Researcher: Which surface of the FAD assembly factor SdhE, from Alphaproteobacteria, does this antibody Fv cover?

The target is: MSFNSLKKTIKYRVSYSGTKETDILYKRYFINQLDKFNQKDLEDIESLLNQFSDNEIYNFLTSKVIIPLEFKRIFNKILNEK

The starting Fv is: VH: EVKLVESGGGLVKPGGSLKLSCAASGFTSSDAMASWVRQTPEKRLEWVATIFLEDGSIYSLDSVKGRFTFFRDNARNTLYLQMSSLRSEDTAMYFCSRFVSGEITDYWGQGTLVTVSS VL: DVLMTQTPLSLPVGLGDQASISCRSSQSPKSPILRNLLEWYLQKPGQSPKLLIYKVSNRISGVPDRFSGSGSGTDFTLKISRVEAEDLGVYYCFQPGEDPDTFGGGTKLEIK

In silico complex, binder last:
Amino acid sequence: MSFNSLKKTIKYRVSYSGTKETDILYKRYFINQLDKFNQKDLEDIESLLNQFSDNEIYNFLTSKVIIPLEFKRIFNKILNEK
Amino acid sequence: EVKLVESGGGLVKPGGSLKLSCAASGFTSSDAMASWVRQTPEKRLEWVATIFLEDGSIYSLDSVKGRFTFFRDNARNTLYLQMSSLRSEDTAMYFCSRFVSGEITDYWGQGTLVTVSS
Amino acid sequence: DVLMTQTPLSLPVGLGDQASISCRSSQSPKSPILRNLLEWYLQKPGQSPKLLIYKVSNRISGVPDRFSGSGSGTDFTLKISRVEAEDLGVYYCFQPGEDPDTFGGGTKLEIK
Repeated sequence: MSFNSLKKTIKYRVSYSGTKETDILYKRYFINQLDKFNQKDLEDIESLLNQFSDNEIYNFLTSKVIIPLEFKRIFNKILNEK
Repeated sequence: EVKLVESGGGLVKPGGSLKLSCAASGFTSSDAMASWVRQTPEKRLEWVATIFLEDGSIYSLDSVKGRFTFFRDNARNTLYLQMSSLRSEDTAMYFCSRFVSGEITDYWGQGTLVTVSS
Repeated sequence: DVLMTQTPLSLPVGLGDQASISCRSSQSPKSPILRNLLEWYLQKPGQSPKLLIYKVSNRISGVPDRFSGSGSGTDFTLKISRVEAEDLGVYYCFQPGEDPDTFGGGTKLEIK
């Protein structure tokens, strides 16, 4: 899948959170930061979105649940808003 | 009250140009996606473009790339569709729509008719 | 492009009957995160389309529970358990997030 198509796919998927609280976090951490992610980062985000529910991801983003080791790299990059 | 209103449709010859508007009112900044969808005379629906309002990125049909330009005026809360090099197959009712994830609902305008005919 | 094929094209029903509409995609989405994003729209006579179902089975706010969506992969179904007059119109399935996004050809639900 092309870089641009994967961006569209991710944006579309994170637009279906169903709660205002999760929408705020998805805009902040995914949509507003997509330009800093390379192809590998987008693939890791795709894996994250495929493996976890919106509620689980919300709990990771708000530090309510410890991030699984295999996703630590991409979560560190997501949470670093530079 | 949340409302979308399309305008700018009309009768135009092949090769001509039109500029469509989609004026929005009552929406908050939490909107995720806006779309242009057209309905042919045969009543088939065709997706034309999606605009992600948060970052302004645009995705459209290959067949309209280079002919249709999509842009927005945030101050007027209006999306625009500039059409050029119009063809008879572009004849349709053009709708704009928005999906609002936090409300779990969509909004559509009434449509604006574009007729491309000799 | 993904082709969305709906059957039947026309579905005459009596009020109170069950209706079932099928949507089949020509291929699975390239990304696994799009597999279950299929949508159903209703366009009532003289109106714009309106979203009924998102993510295969989730009803939009205000849509009654007599509407249910199901399916996975390439085969999807919309069921209406007890058709009412307000349900009449044309139903479209839609596969979003691909390149391009595509609608089905429509199914007209009408009085028998």

Modeller: A mostly helical face, running from target K8 through Y12 and Y16, flanked by K27 and I31 on one side and E46 to D54 on the other. Numbering is sequential along each chain, and binder residues carry VH or VL. All structures and outcomes here are computed rather than measured, so real binding may differ. Each variant is compared with the template, the best design up to that point.

Researcher: True or false: the VH D55E variant would outperform the template.

Modeller: False, the two are predicted to tie. Either acid forms a salt bridge with target K11. The longer one gives up contact with target I31 at no evident cost, and the template stays.

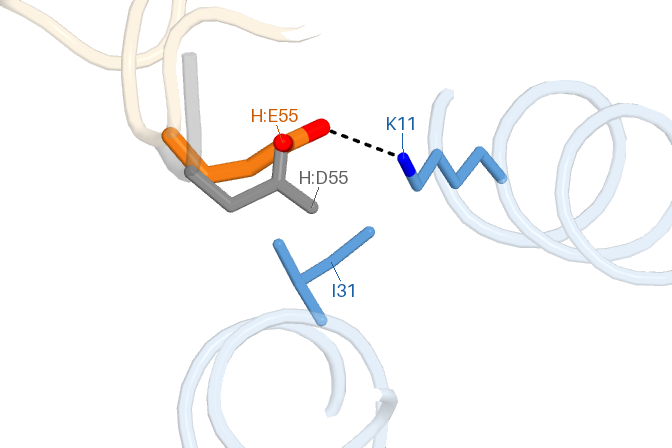
VH D55E is shown near target K11 and I31, with the old side chain gray, the new one orange and target residues blue. Dashes in these pictures mark polar contacts in a single prediction; only those that persist from model to model count as bonds in the text.

Researcher: Is the interaction likely to be reinforced by VL G97I?

Modeller: No, likely undermined. The glycine backbone hydrogen-bonds to target T9, whereas isoleucine finds no lasting contact. A branched side chain may disfavor the loop shape behind that bond.

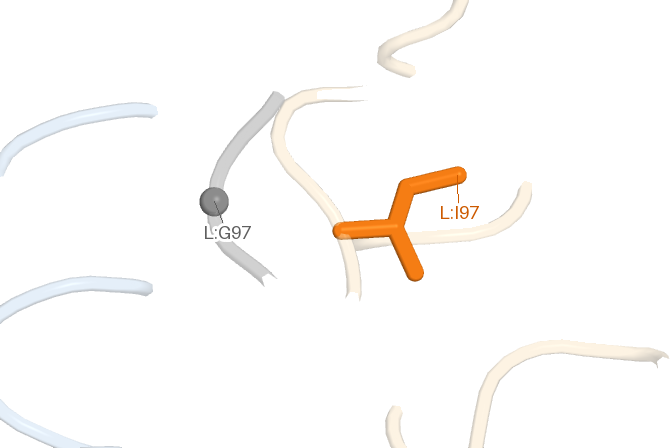
VL G97I is shown with the old binder overlaid on the new pose and no target residue close enough to draw.

Researcher: Indicate whether VH F99L raises, lowers or preserves binding.

Modeller: It raises predicted binding and enters the template. Both side chains rest against target Y16, but VH I104 now reaches Y16 too, and VH G102 trades its bond to target D23 for backbone bonds with G18 and T19. The smaller residue may let the loop resettle in this setting.

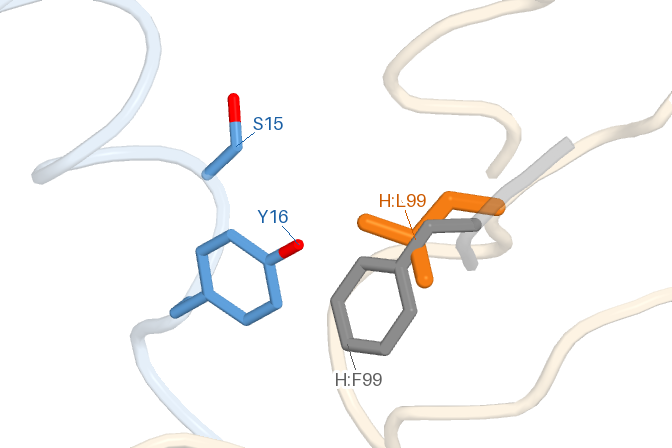
VH F99L is shown beside target S15 and Y16.

Researcher: Tell me whether VH S29V + VH E54V + VL S31V gains or loses affinity.

Modeller: It loses predicted affinity. Valine cannot make the hydrogen bonds from VH E54 to target N32 or from VL S31 to target E46, and VH position 29 has no stable contact before or after. The lost polar bonds are plausible causes, though neither is isolated.

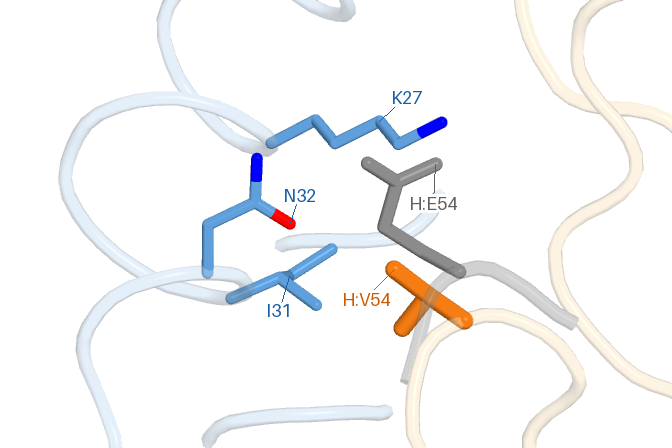
VH E54V is shown with target K27, I31 and N32.

Researcher: Quick sanity check on VL D101E: gain, loss or wash?

Modeller: A predicted loss. The salt bridge with target K8 survives, while VL L37 parts from target R13 and VH D55 from target I31. Fitting the longer acid may shift the interface, but its own contacts don't explain the result.

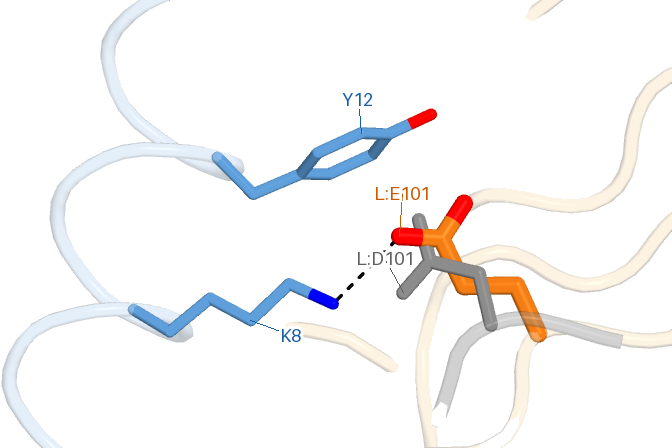
VL D101E is shown near target K8 and Y12.

Researcher: Would VH M33W + VH D106E + VL P32Q be a gain or a loss?

Modeller: A large predicted loss. VH M33 lies against target Y12 and Y16; tryptophan keeps Y12 but leaves Y16 for K11 and S15, and VH F52 loses Y12. VH position 106 still has no stable contact, and VL position 32 still meets target N50. Crowding by tryptophan is a reasonable, unisolated explanation.

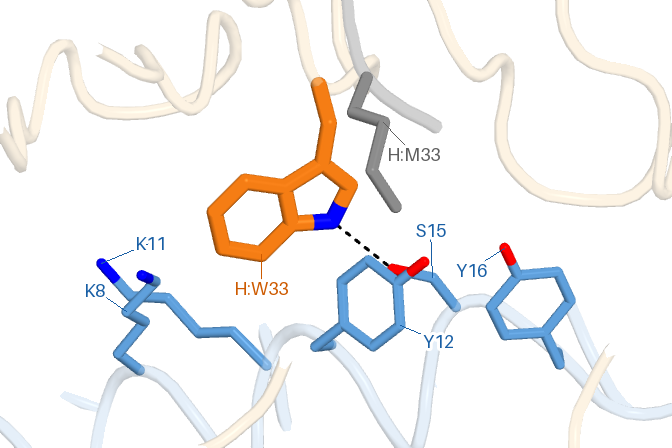
VH M33W is shown among target K8, K11, Y12, S15 and Y16.

Researcher: True or false: VL P100Q would bind better than the template.

Modeller: True, by prediction, and it is carried forward. Proline only grazes target K8, and glutamine holds no stable contact. Elsewhere, VH A32, L99 and S101 come against target S15, so the benefit seems indirect, perhaps through a changed loop shape.

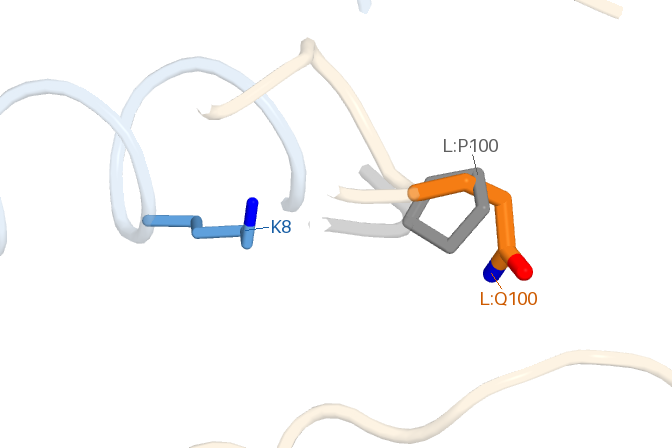
VL P100Q is shown near target K8.

Researcher: Is VH M33F + VL L37F + VL P96M likely to reinforce the interaction?

Modeller: Yes, it is predicted to, and all three join the template. VH F33 keeps target Y12 and Y16 and adds S15, while both VL residues extend their reach to Y16. VH T50 also gains a hydrogen bond to target Y12. Fuller enclosure of the tyrosines may outweigh the lost salt bridge between VL K55 and target D54, but the credit belongs to the set.

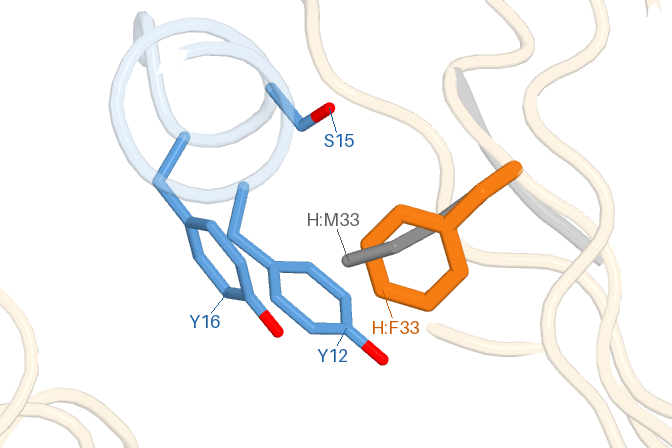
VH M33F is shown with target Y12, S15 and Y16.

Researcher: Does VL I33L + VL M96P + VL Q100P raise, lower or preserve binding?

Modeller: It lowers modelled binding. At VL position 33, leucine touches the same target residues as isoleucine: T9, R13, E46, L49 and N50. VL P96 loses target Y16, and with the prolines restored, VH A32 and S101 leave target S15. That points toward the reversions without clearing the leucine.

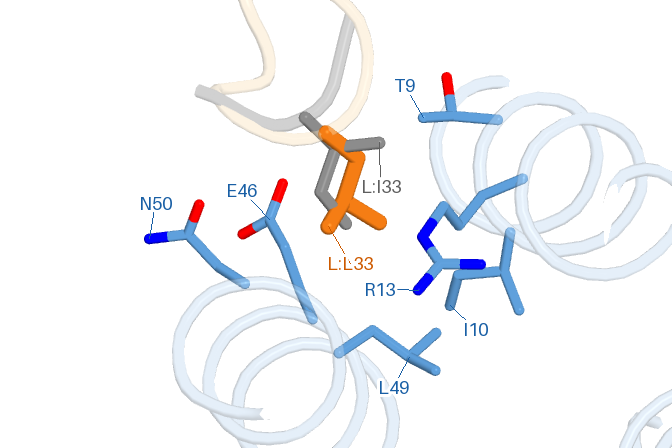
VL I33L is shown among target T9, I10, R13, E46, L49 and N50.

Researcher: Does VH D31S + VH L99F + VL P32S gain or lose affinity?

Modeller: Neither; predicted affinity is about unchanged, so the template stays. VH position 31 loses its backbone bond to target K27, but VH S30 bonds there instead. VH F99 keeps target Y16 without S15, and VL S32 only brushes target N50. Leucine's earlier advantage may depend on its surroundings or be offset here.

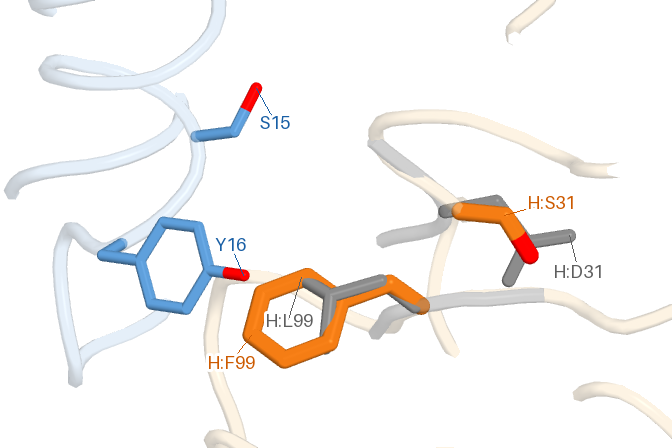
VH L99F and VH D31S are shown with target S15 and Y16.

Researcher: VH S101F + VL F37L + VL M96F: gain, loss or wash?

Modeller: A computed loss. VH S101 hydrogen-bonds to target D23 and, through its backbone, to S17 and G18; phenylalanine keeps none of those bonds. VL L37 loses target Y16, while VL F96 retains both tyrosines. The broken polar network is a likely contributor.

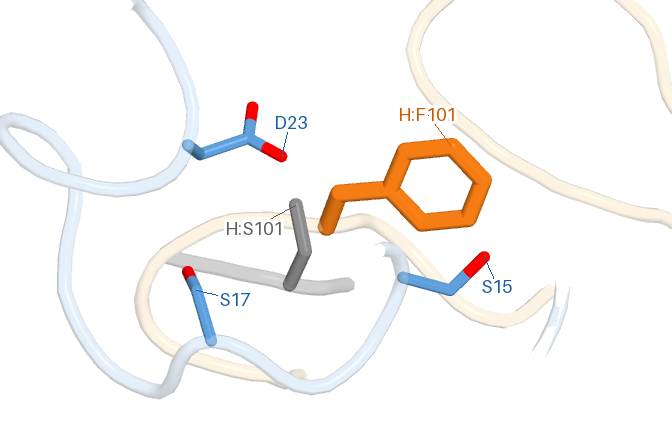
VH S101F is shown beside target S15, S17 and D23.

Researcher: Would VL F37L alone be a gain or a loss?

Modeller: Neither one, in the prediction, and the template keeps phenylalanine. Leucine gives up target R13 but here touches both Y12 and Y16. This suggests that the earlier gain and loss involving VL position 37 owe more to the accompanying substitutions.

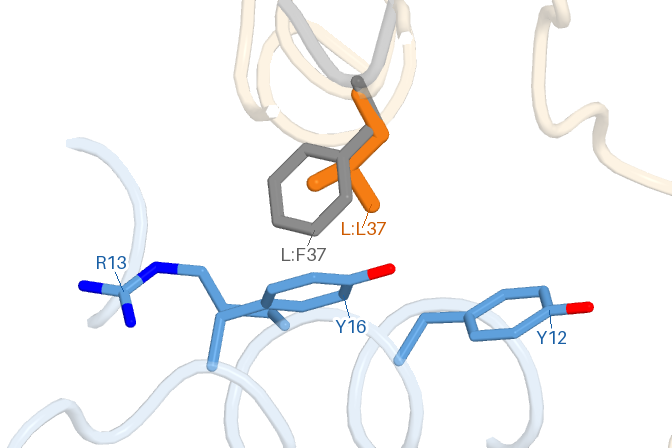
VL F37L is shown with target Y12, R13 and Y16.

Researcher: True or false: VH F52I + VL S31P + VL L34M would outperform the template.

Modeller: False, it is expected to underperform by a wide margin. VL P31 cannot keep serine's hydrogen bond to target E46 and may strain the loop. VH I52 still meets target K11 and Y12, though without a flat ring, and VL M34 adds target Y12. The contacts only partly explain so large a drop.

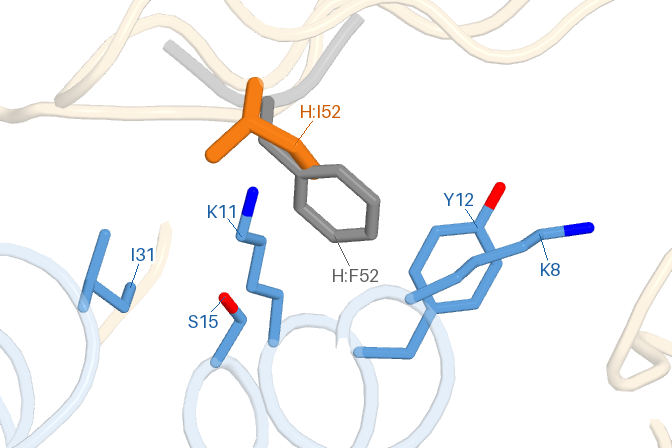
VH F52I is shown among target K8, K11, Y12, S15 and I31.

Researcher: Is the interaction likely to be reinforced by VL L34F?

Modeller: No, it is predicted to stay much as it is, and the template stands. The ring keeps target T9 and adds Y12, while VH D31 loses its backbone bond to target K27. Extra contact with a tyrosine evidently need not help.

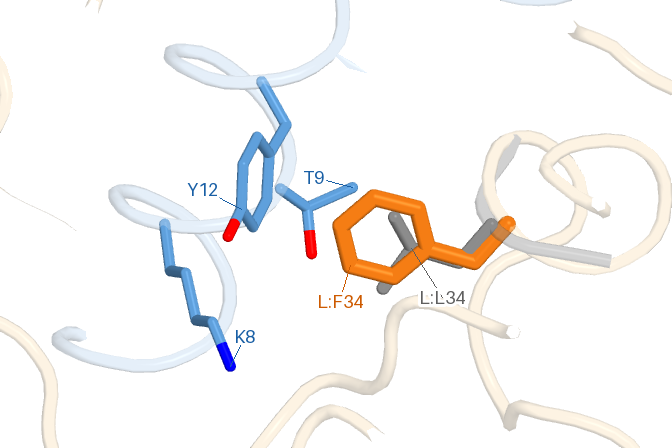
VL L34F is shown near target K8, T9 and Y12.

Researcher: Indicate whether VH D31R + VH S57G + VH S101Y raises, lowers or preserves binding.

Modeller: It lowers predicted binding. VH R31 forms a salt bridge with target D23 but brings its positive charge near K27. VH G57 lacks the hydroxyl that bonds to target K11. VH Y101 bonds to target S15 in place of S17, G18 and D23, again suggesting that a ring fits poorly there, though any of the three may contribute.

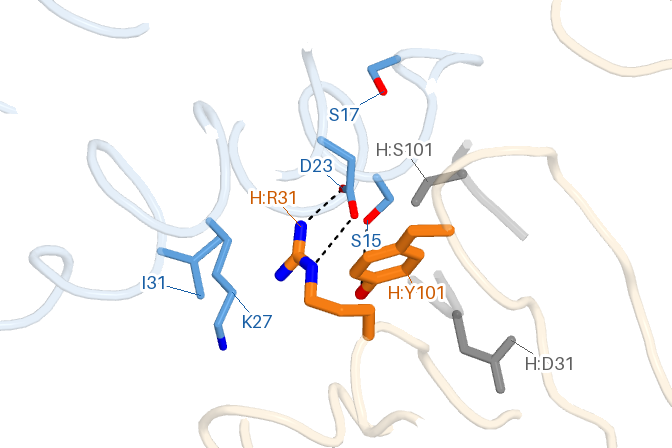
VH S101Y and VH D31R are shown with target S15, S17, D23, K27 and I31.

Researcher: Tell me whether VH A32L + VH F52Q + VL S31Y gains or loses affinity.

Modeller: It loses a great deal of predicted affinity. VH Q52 drops target Y12, and VL Y31 swaps the bond to target E46 for one to S2. VH L32 still touches target S15, but neighboring VH F33 loses Y16. Poorer coverage of the tyrosines may matter, although the effects cannot be separated.

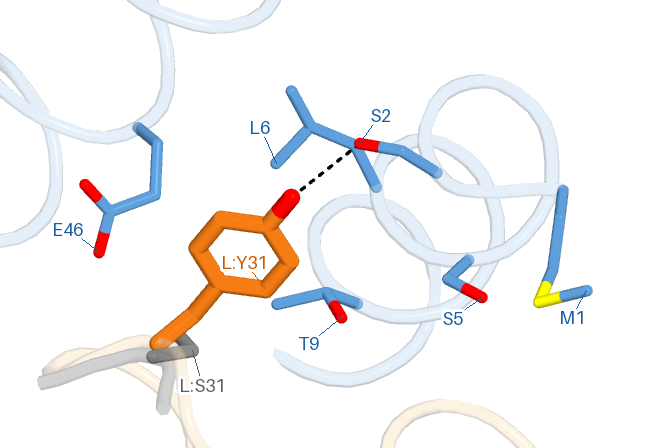
VL S31Y is shown among target M1, S2, S5, L6, T9 and E46.

Researcher: Quick check on VH D55E + VH S57N + VL D99L: gain, loss or wash?

Modeller: A modelled loss. Both VH residues keep their bonds to target K11, but the glutamate now reaches target L34 and approaches the like-charged D35. VL L99 loses aspartate's hydrogen bond to target S5. Since VH D55E alone ties on an earlier template, the other substitutions or the combination seem responsible.

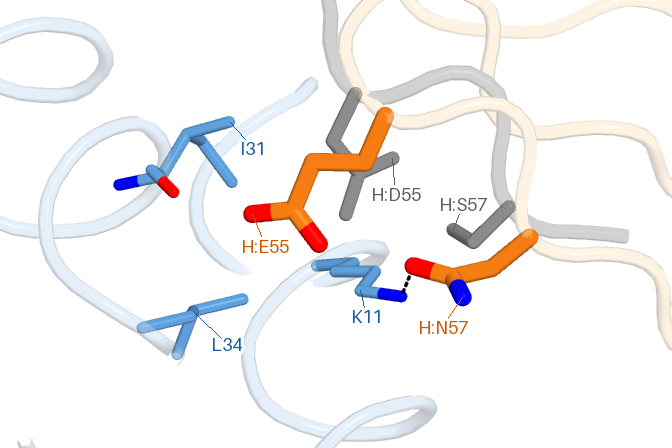
VH D55E and VH S57N are shown with target K11, I31 and L34.

Researcher: Which design comes out best overall?

Modeller: The one carrying VH M33F + VH F99L + VL L37F + VL P96M + VL P100Q. It is predicted to bind far better than the start, with a confidently modelled interface.

Its sequence is: VH: EVKLVESGGGLVKPGGSLKLSCAASGFTSSDAFASWVRQTPEKRLEWVATIFLEDGSIYSLDSVKGRFTFFRDNARNTLYLQMSSLRSEDTAMYFCSRLVSGEITDYWGQGTLVTVSS VL: DVLMTQTPLSLPVGLGDQASISCRSSQSPKSPILRNFLEWYLQKPGQSPKLLIYKVSNRISGVPDRFSGSGSGTDFTLKISRVEAEDLGVYYCFQMGEDQDTFGGGTKLEIK

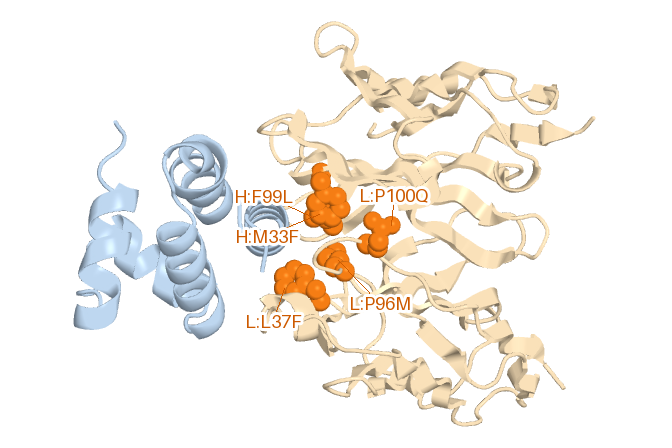
The whole final complex is shown with the target pale blue, the binder pale orange and side chains that differ from the start as orange spheres.

Researcher: What does this target want from a binder?

Modeller: The predictions favor a fitted hydrophobic enclosure for target Y12 and Y16, built from VH F33, F52 and L99 with VL M96. Leucine and phenylalanine serve about equally at VL positions 34 and 37. VL I33 spans the patch between target T9 and L49, and glutamine is preferred to proline at VL position 100.

Around that core, they favor polar partners: serines at VH 101 for target D23, VH 57 for target K11 and VL 31 for target E46, plus VH E54 for target N32. Target K11 accepts either acid at VH 55, whereas aspartate is preferred at VL 101, facing target K8.

They disfavor isoleucine in place of VL G97. On the weaker evidence of combined substitutions, they also disfavor tryptophan at VH 33, rings at VH 101, removing the ring at VH 52 and replacing VL S31.